Mutating a minibinder against an HTH cro/C1-type domain-containing protein

The binder covers a mostly helical surface of its target, an HTH cro/C1-type domain-containing protein, where charged side chains lie alongside nonpolar patches and exposed backbone. It is a 72-residue minibinder that meets this surface with two helices. All structures and binding outcomes here are computed from modeled complexes, and none is measured.

Target sequence: MTTSDMIRELCEKKNISLAELARRIGQSPQNFNKKLKRGTVSFEEMMEIAKALNVKFEQAFVLPNGQKINGFKSV

Starting binder: PEEGEISESDTGLLMDVQFAISELQELAQQPQTQQNQQRRRRVQQRLNRRIRRNRHRLQRIGRVLRRRRRQA

The predicted pose of the binder on its target:
């Protein structure tokens, strides 16, 4: 599952269009659609998406011993 | 919104549908690899769900757009 697929699924669950999400984060629907197709949505954009949709976004590196780095969550 | 108007929400729905159709057209013009076929299936399934969930809205929007074409 790609990050773009995650965003599309989130919008389906929240019953919001991708075009509307784009407007909420200050991007044109065309530009946002292009980013989704290319898989170029940045970490900062994921945090803005989470904020706009009132959900939490978590990302971490997991070391071979199971330790996690960068467990930052948006609020 | 009013039955005779296209809301901002309606515009978003139309754009999402149009973007999905455009992506299917692009994928149909590429080599039909297994990866391409999987992506086509995912895009098609999302599009079909979106159309089913919004059938009445899309029909209303269609009526408005046909009326506007006759007036233009």
């Amino acid at each position: 599952m790609t990050t773009s697929d995650m965003i599309r699924e989130l919008c389906e669950k929240k019953n919001i269009s991708l075009a509307e999400l784009a407007r909420r984060i200050g991007q044109s629907p065309q530009n946002f659609n292009k980013k989704l197709k290319r898989g170029t949505v940045s970490f900062e954009e994921m945090m803005e998406i989470a904020k706009a949709l009132n959900v939490k976004f978590e990302q971490a590196f997991v070391l071979p011993n199971g330790q996690k780095i960068n467990g930052f969550k948006s609020v | 919104p009013e039955e005779g108007e296209i809301s901002e929400s309606d515009t978003g729905l139309l754009m999402d549908v149009q973007f999905a159709i455009s992506e299917l057209q692009e994928l149909a013009q590429q080599p039909q690899t297994q990866q391409n076929q999987q992506r086509r299936r995912r895009v098609q399934q999302r599009l079909n769900r979106r159309i089913r969930r919004n059938r009445h809205r899309l029909q209303r929007i269609g009526r408005v757009l046909r009326r506007r074409r006759r007036q233009a």

On binder helix 1, M15 and F19 lie against the region around target P29, D16 hydrogen-bonds to the target backbone, and E26 pairs with target K37. Helix 2 presents arginines to target D5, E12 and the backbone of K37. This is the first working design, and each step mutates the working design of the moment.

Step 1. The mutations are D to L at position 16 and R to Y at position 46, and predicted binding is greatly weakened relative to the working design. Binder D16 normally sits against target S17 and L18 and hydrogen-bonds to the backbone of L18 and A19, while binder R46 forms salt bridges with target D5 and E12. Leucine cannot make those hydrogen bonds, and tyrosine lacks the charge. The variant cannot be placed reliably, so either loss may be responsible. Neither mutation is kept.

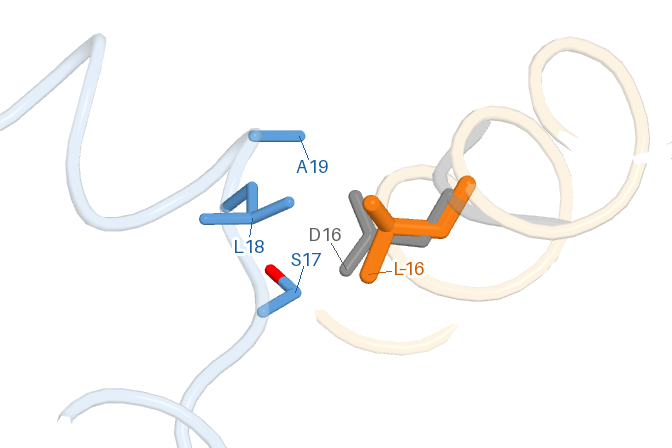
D to L at position 16, overlaid on the earlier pose, with the old side chain gray, the new one orange and target S17, L18 and A19 blue. Dashes in these pictures mark polar contacts in a single prediction; a bond that most other predictions lack is treated as absent in the text.

Step 2. It would seem that V to L at position 43 leaves predicted affinity higher. On helix 2, V43 makes no lasting contact, whereas L43 rests against target R8. The longer side chain probably reaches the nonpolar stem of that arginine. L43 enters the working design.

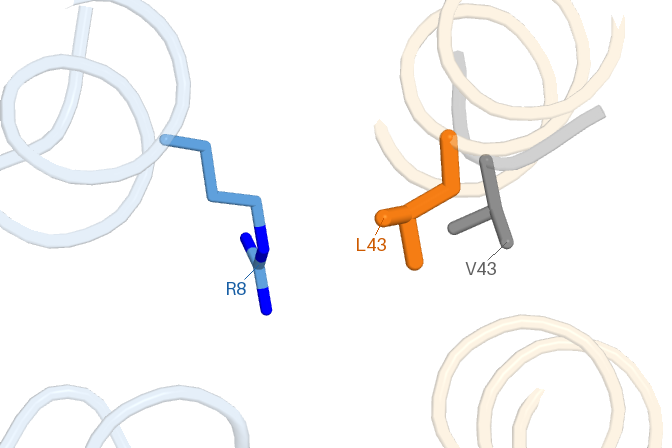
V to L at position 43, with target R8.

Step 3. According to the prediction, the variant with Q to G at position 18 and R to Q at position 39 binds worse than the working design. Binder R39 hydrogen-bonds to the backbone of target K37, while Q39 only grazes target D5. Position 18 stays off the target, though glycine may destabilize helix 1. Either effect could outweigh the new packing of binder E26 against target K37. The pair is dropped.

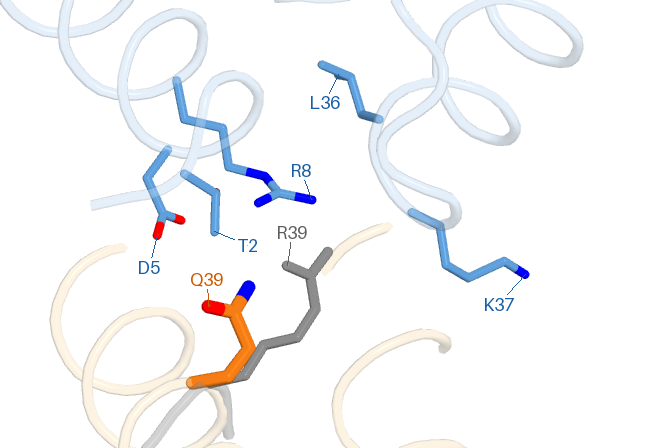
R to Q at position 39, with target T2, D5, R8, L36 and K37.

Step 4. Changing F to N at position 19 and E to Q at position 23 produces much looser modeled binding. On helix 1, F19 covers target P29, Q30 and N33, and E23 pairs with target R8 and leans on K37. The mutations remove both a broad ring and a negative charge. No dependable pose emerges to tell their effects apart, and the working design stands.

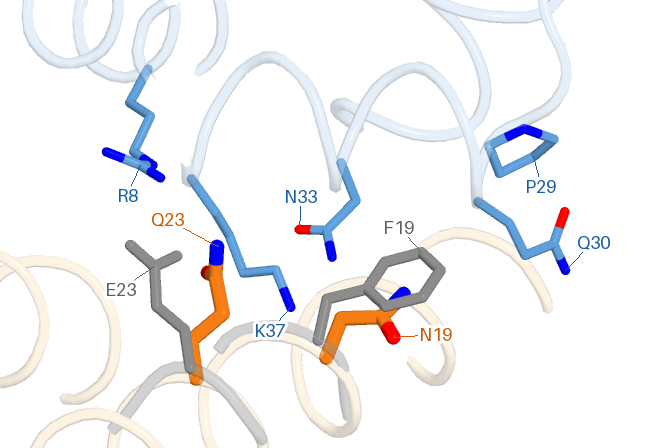
F to N at position 19 and E to Q at position 23, overlaid on the earlier pose, with target R8, P29, Q30, N33 and K37.

Step 5. For D to L at position 16 with F to N at position 19, the computed call is greatly weakened binding. The variant has no trustworthy placement. It gives up the side chain that bonds to the backbone of target L18 and A19, along with the ring over target P29, which plausibly leaves helix 1 poorly anchored. Both mutations are discarded.

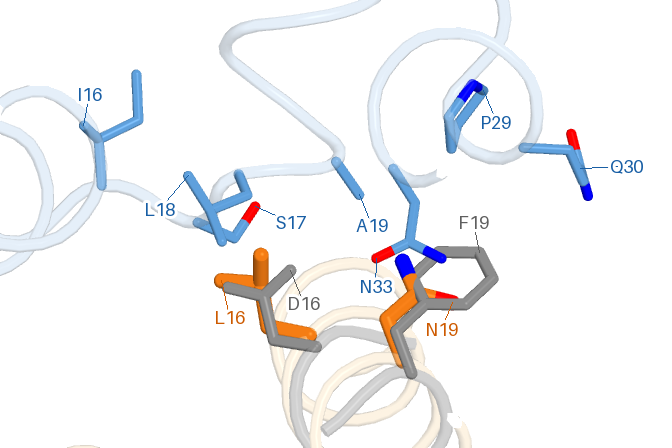
D to L at position 16 and F to N at position 19, overlaid on the earlier pose, with target residues including L18, A19, P29 and N33.

Step 6. E to Q at position 8 and G to D at position 12 appear to leave predicted affinity higher. On helix 1, E8 only brushes target R23, and G12 brushes target S17 and A19. Now Q8 packs against target R23, while D12 forms a salt bridge with it and touches target A19. Elsewhere, binder M15 leaves target A19 and binder E26 gains packing on target K37. The gains seem to outweigh having D12 near the like-charged target E20, although neither mutation is tested alone. Both are carried forward.

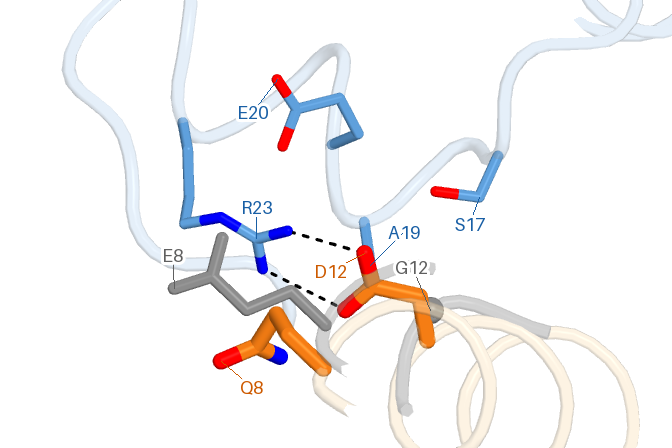
G to D at position 12 and E to Q at position 8, with target S17, A19, E20 and R23.

Step 7. The variant with R to F at position 40 is predicted to bind about as well as the working design. Neither side chain at this helix 2 site holds a contact with the target, which probably explains why so large a chemical change matters so little. R40 stays.

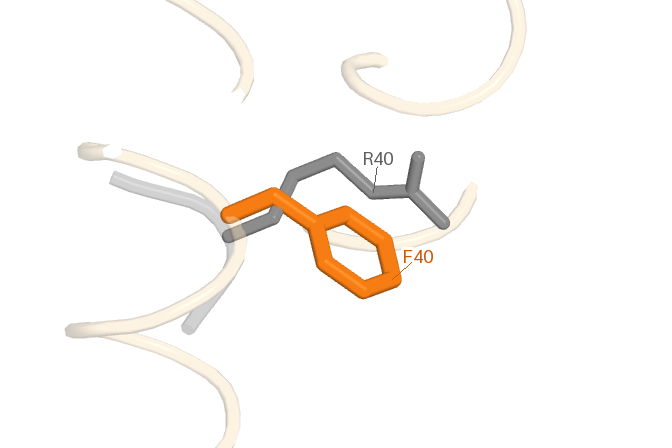
R to F at position 40, with no target residue near enough to draw.

Step 8. F to I at position 19 with E to K at position 23 produces far looser computed binding. The model finds no reliable arrangement for the complex. Isoleucine lacks the flat face that binder F19 lays over target P29, Q30 and N33, and lysine puts a positive charge where binder E23 pairs with target R8. Either could be costly, and neither is kept.

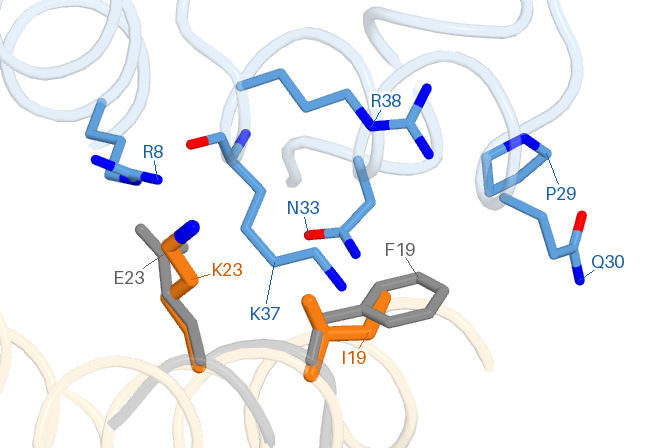
F to I at position 19 and E to K at position 23, overlaid on the earlier pose, with target R8, P29, Q30, N33, K37 and R38.

Step 9. The mutation is M to W at position 15, and predicted binding is sharply weakened. Binder M15 rests on target P29, whereas W15 contacts target Q30 instead. The flexible methionine may fit against the proline in a way the bulky, rigid indole cannot. M15 is retained.

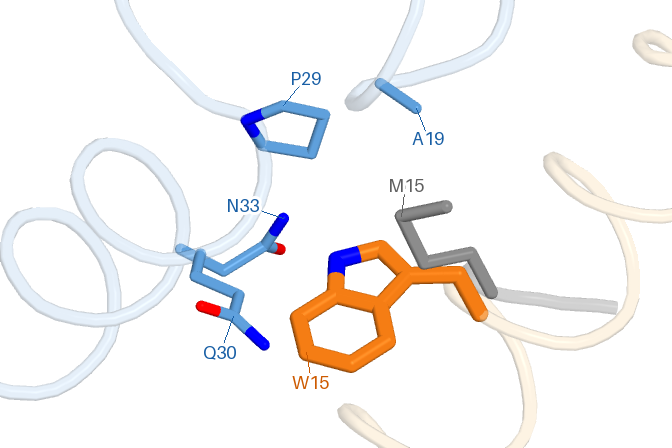
M to W at position 15, with target A19, P29, Q30 and N33.

Step 10. It would seem that D to H at position 12 and R to S at position 50 leave modeled affinity much lower. The variant's pose is uncertain. Histidine cannot replace the salt bridge from binder D12 to target R23, while R50 on helix 2 only skims target S17. Position 12 is thus the likelier cause, though it is not isolated. The working design is unchanged.

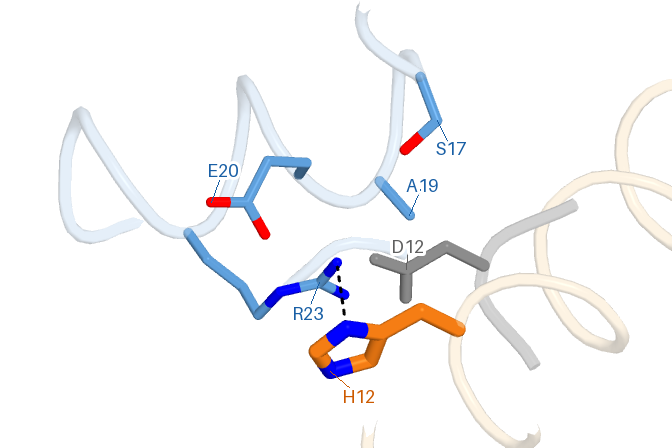
D to H at position 12, with target S17, A19, E20 and R23.

Step 11. According to the prediction, the variant with E to L at position 26 and R to K at position 46 binds far worse. Binder L26 still touches target K37 but cannot form the salt bridge. K46 keeps neither the packing of binder R46 on target R8 and E9 nor its pairing with E12. The binder also shifts: F19 gains contact with target L18, A19 and F32, while D16 loses its backbone hydrogen bonds and its packing on target L18. The added packing apparently cannot repay these losses, and the pair is dropped.

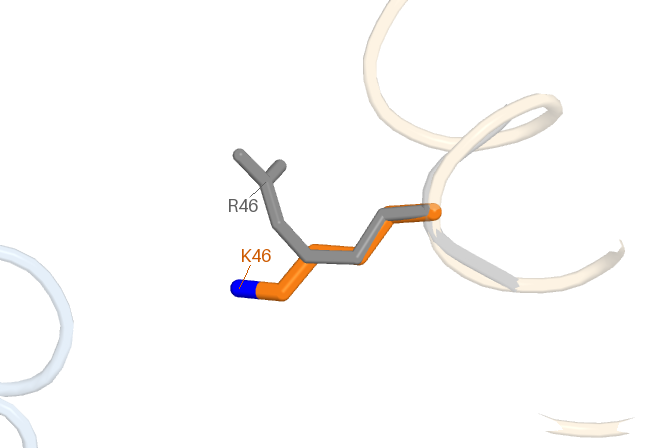
R to K at position 46, with the old binder overlaid on the new pose and no target residue near enough to draw.

Step 12. Q to D at position 8 with G to A at position 62 produces looser predicted binding. Binder Q8 lies against target R23, but D8 makes no stable contact despite its complementary charge, perhaps because it is too short. Position 62 on helix 2 is off the interface in both forms, though an indirect effect is possible. Neither is adopted.

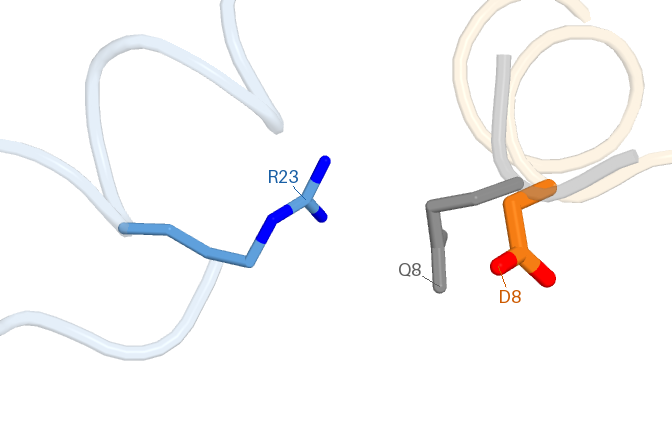
Q to D at position 8, with target R23.

Step 13. For H to R at position 56, the computed call is essentially unchanged binding. This helix 2 position does not engage the target with either residue, so the added charge seems to find no partner. H56 stays.

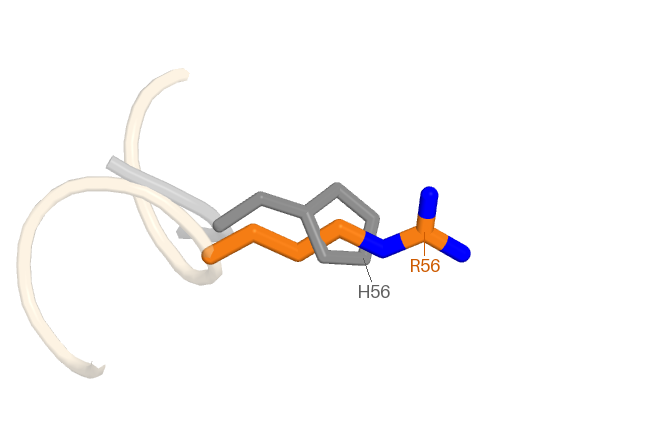
H to R at position 56, with no target residue within drawing range.

Step 14. R to A at position 69 appears to leave predicted affinity about where it was. The site lies near the binder's C-terminus on helix 2, with no persistent target contact before or after. The mutation is not carried forward.

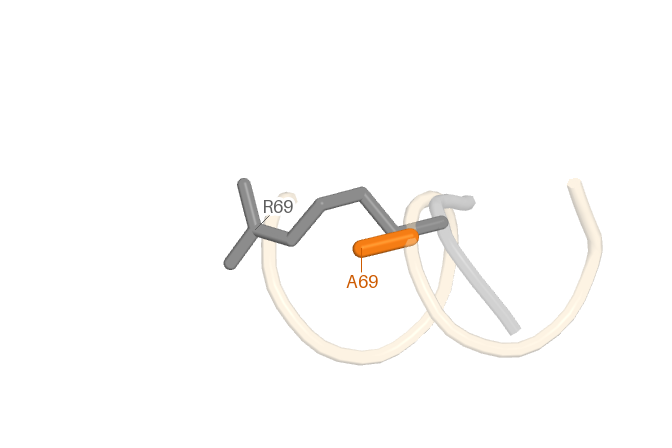
R to A at position 69, with no target residue close enough to show.

Step 15. The variant with R to N at position 42 is expected to bind much like the working design. Binder R42 forms a salt bridge with target D5, which N42 hardly reaches. That bridge may contribute little, as is common when water competes for the charges. R42 remains.

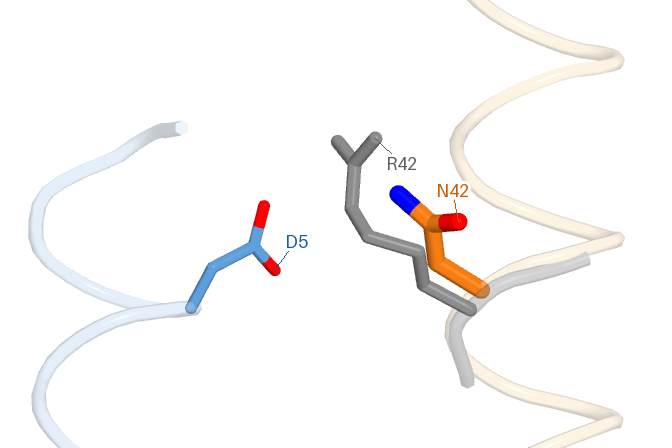
R to N at position 42, with target D5.

Step 16. F to L at position 19 produces much looser modeled binding. Binder F19 spans target P29, Q30 and N33, but leucine reaches only N33. Binder D12 gains contact with target S17, and binder E26 loses its packing on target K37. This single mutation suggests that hydrophobicity alone is insufficient and that the ring's breadth matters, consistent with the earlier asparagine and isoleucine variants. F19 is retained.

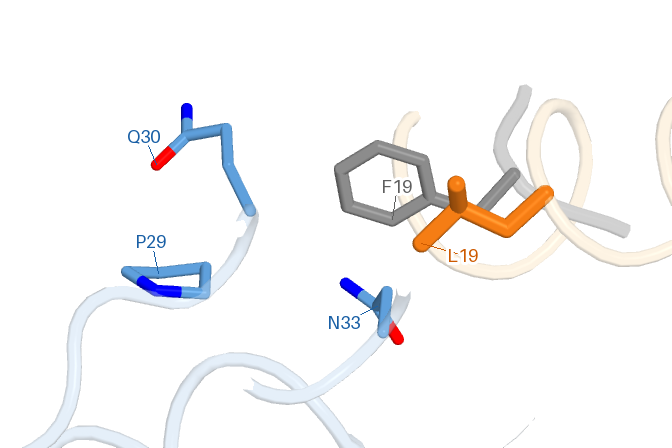
F to L at position 19, with target P29, Q30 and N33.

Step 17. The mutations are Q to E at position 35 and R to W at position 46, and predicted binding is improved. Binder W46 gives up the arginine's contact with target E9 and salt bridge with E12, stays against target R8, and reaches L18. Covering that nonpolar surface may be worth more than the charge pair. Tyrosine at this site was tried only alongside the loss of binder D16, so it says little about aromatics here. Position 35 makes no steady contact either way, but its share cannot be separated. Both mutations join the working design.

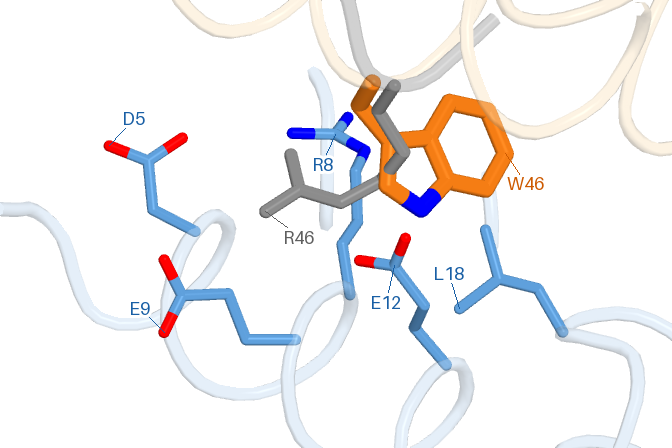
R to W at position 46, with target D5, R8, E9, E12 and L18.

Step 18. It would seem that E to L at position 23 and R to M at position 42 leave computed affinity roughly where it was. The salt bridges to target R8 and D5 disappear, while binder L23 keeps contact with target K37 and binder M42 lies against target D5. Binder W46 adds a hydrogen bond to the backbone of target R8, and binder R49 pairs with target E9 and packs against E12, but binder F19 leaves target P29. Gains and losses may cancel. The pair is not adopted.

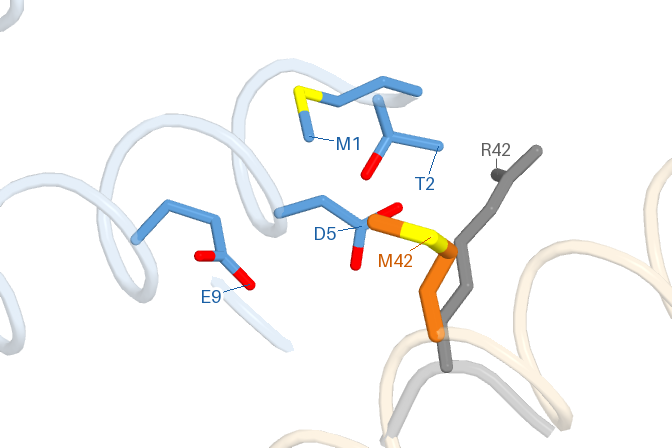
R to M at position 42, with target M1, T2, D5 and E9.

The best design overall is the one from step 17, carrying Q8, D12, E35, L43 and W46. It is predicted to bind far better than the start, and its interface is modeled with confidence.

Final binder: PEEGEISQSDTDLLMDVQFAISELQELAQQPQTQENQQRRRRLQQWLNRRIRRNRHRLQRIGRVLRRRRRQA

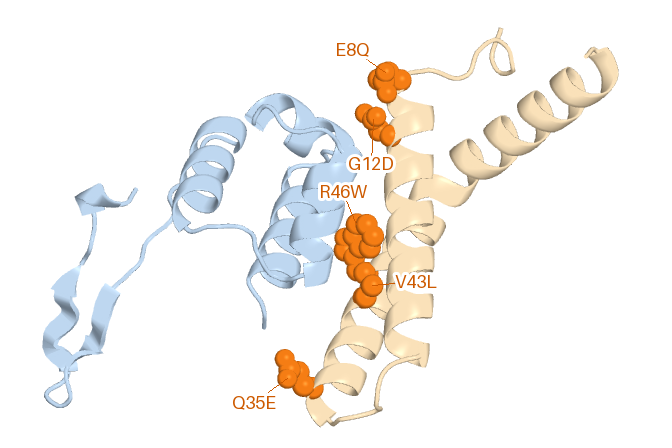
The final complex, with the target pale blue, the binder pale orange and side chains that differ from the start as orange spheres.

On binder helix 1, the predictions favor phenylalanine at 19 over target P29, Q30 and N33, and methionine at 15 against P29. Single mutations support both preferences. Paired mutations point to aspartate at 16 for the backbone of target L18 and A19, glutamine at 8 and aspartate at 12 for target R23, and glutamate at 26 for target K37.

On helix 2, they favor leucine at 43 against target R8 and, with less direct evidence, tryptophan at 46 across target R8 and L18 and arginine at 39 for the backbone of target K37. Binder R49 and R53 pair with target E12 but are untested. The salt bridges from positions 23 and 42 look replaceable, and the changes at 40, 56 and 69 make little difference. The predictions argue against a smaller residue at 19, tryptophan at 15, and combinations that remove the acidic side chains at 12, 16 or 26.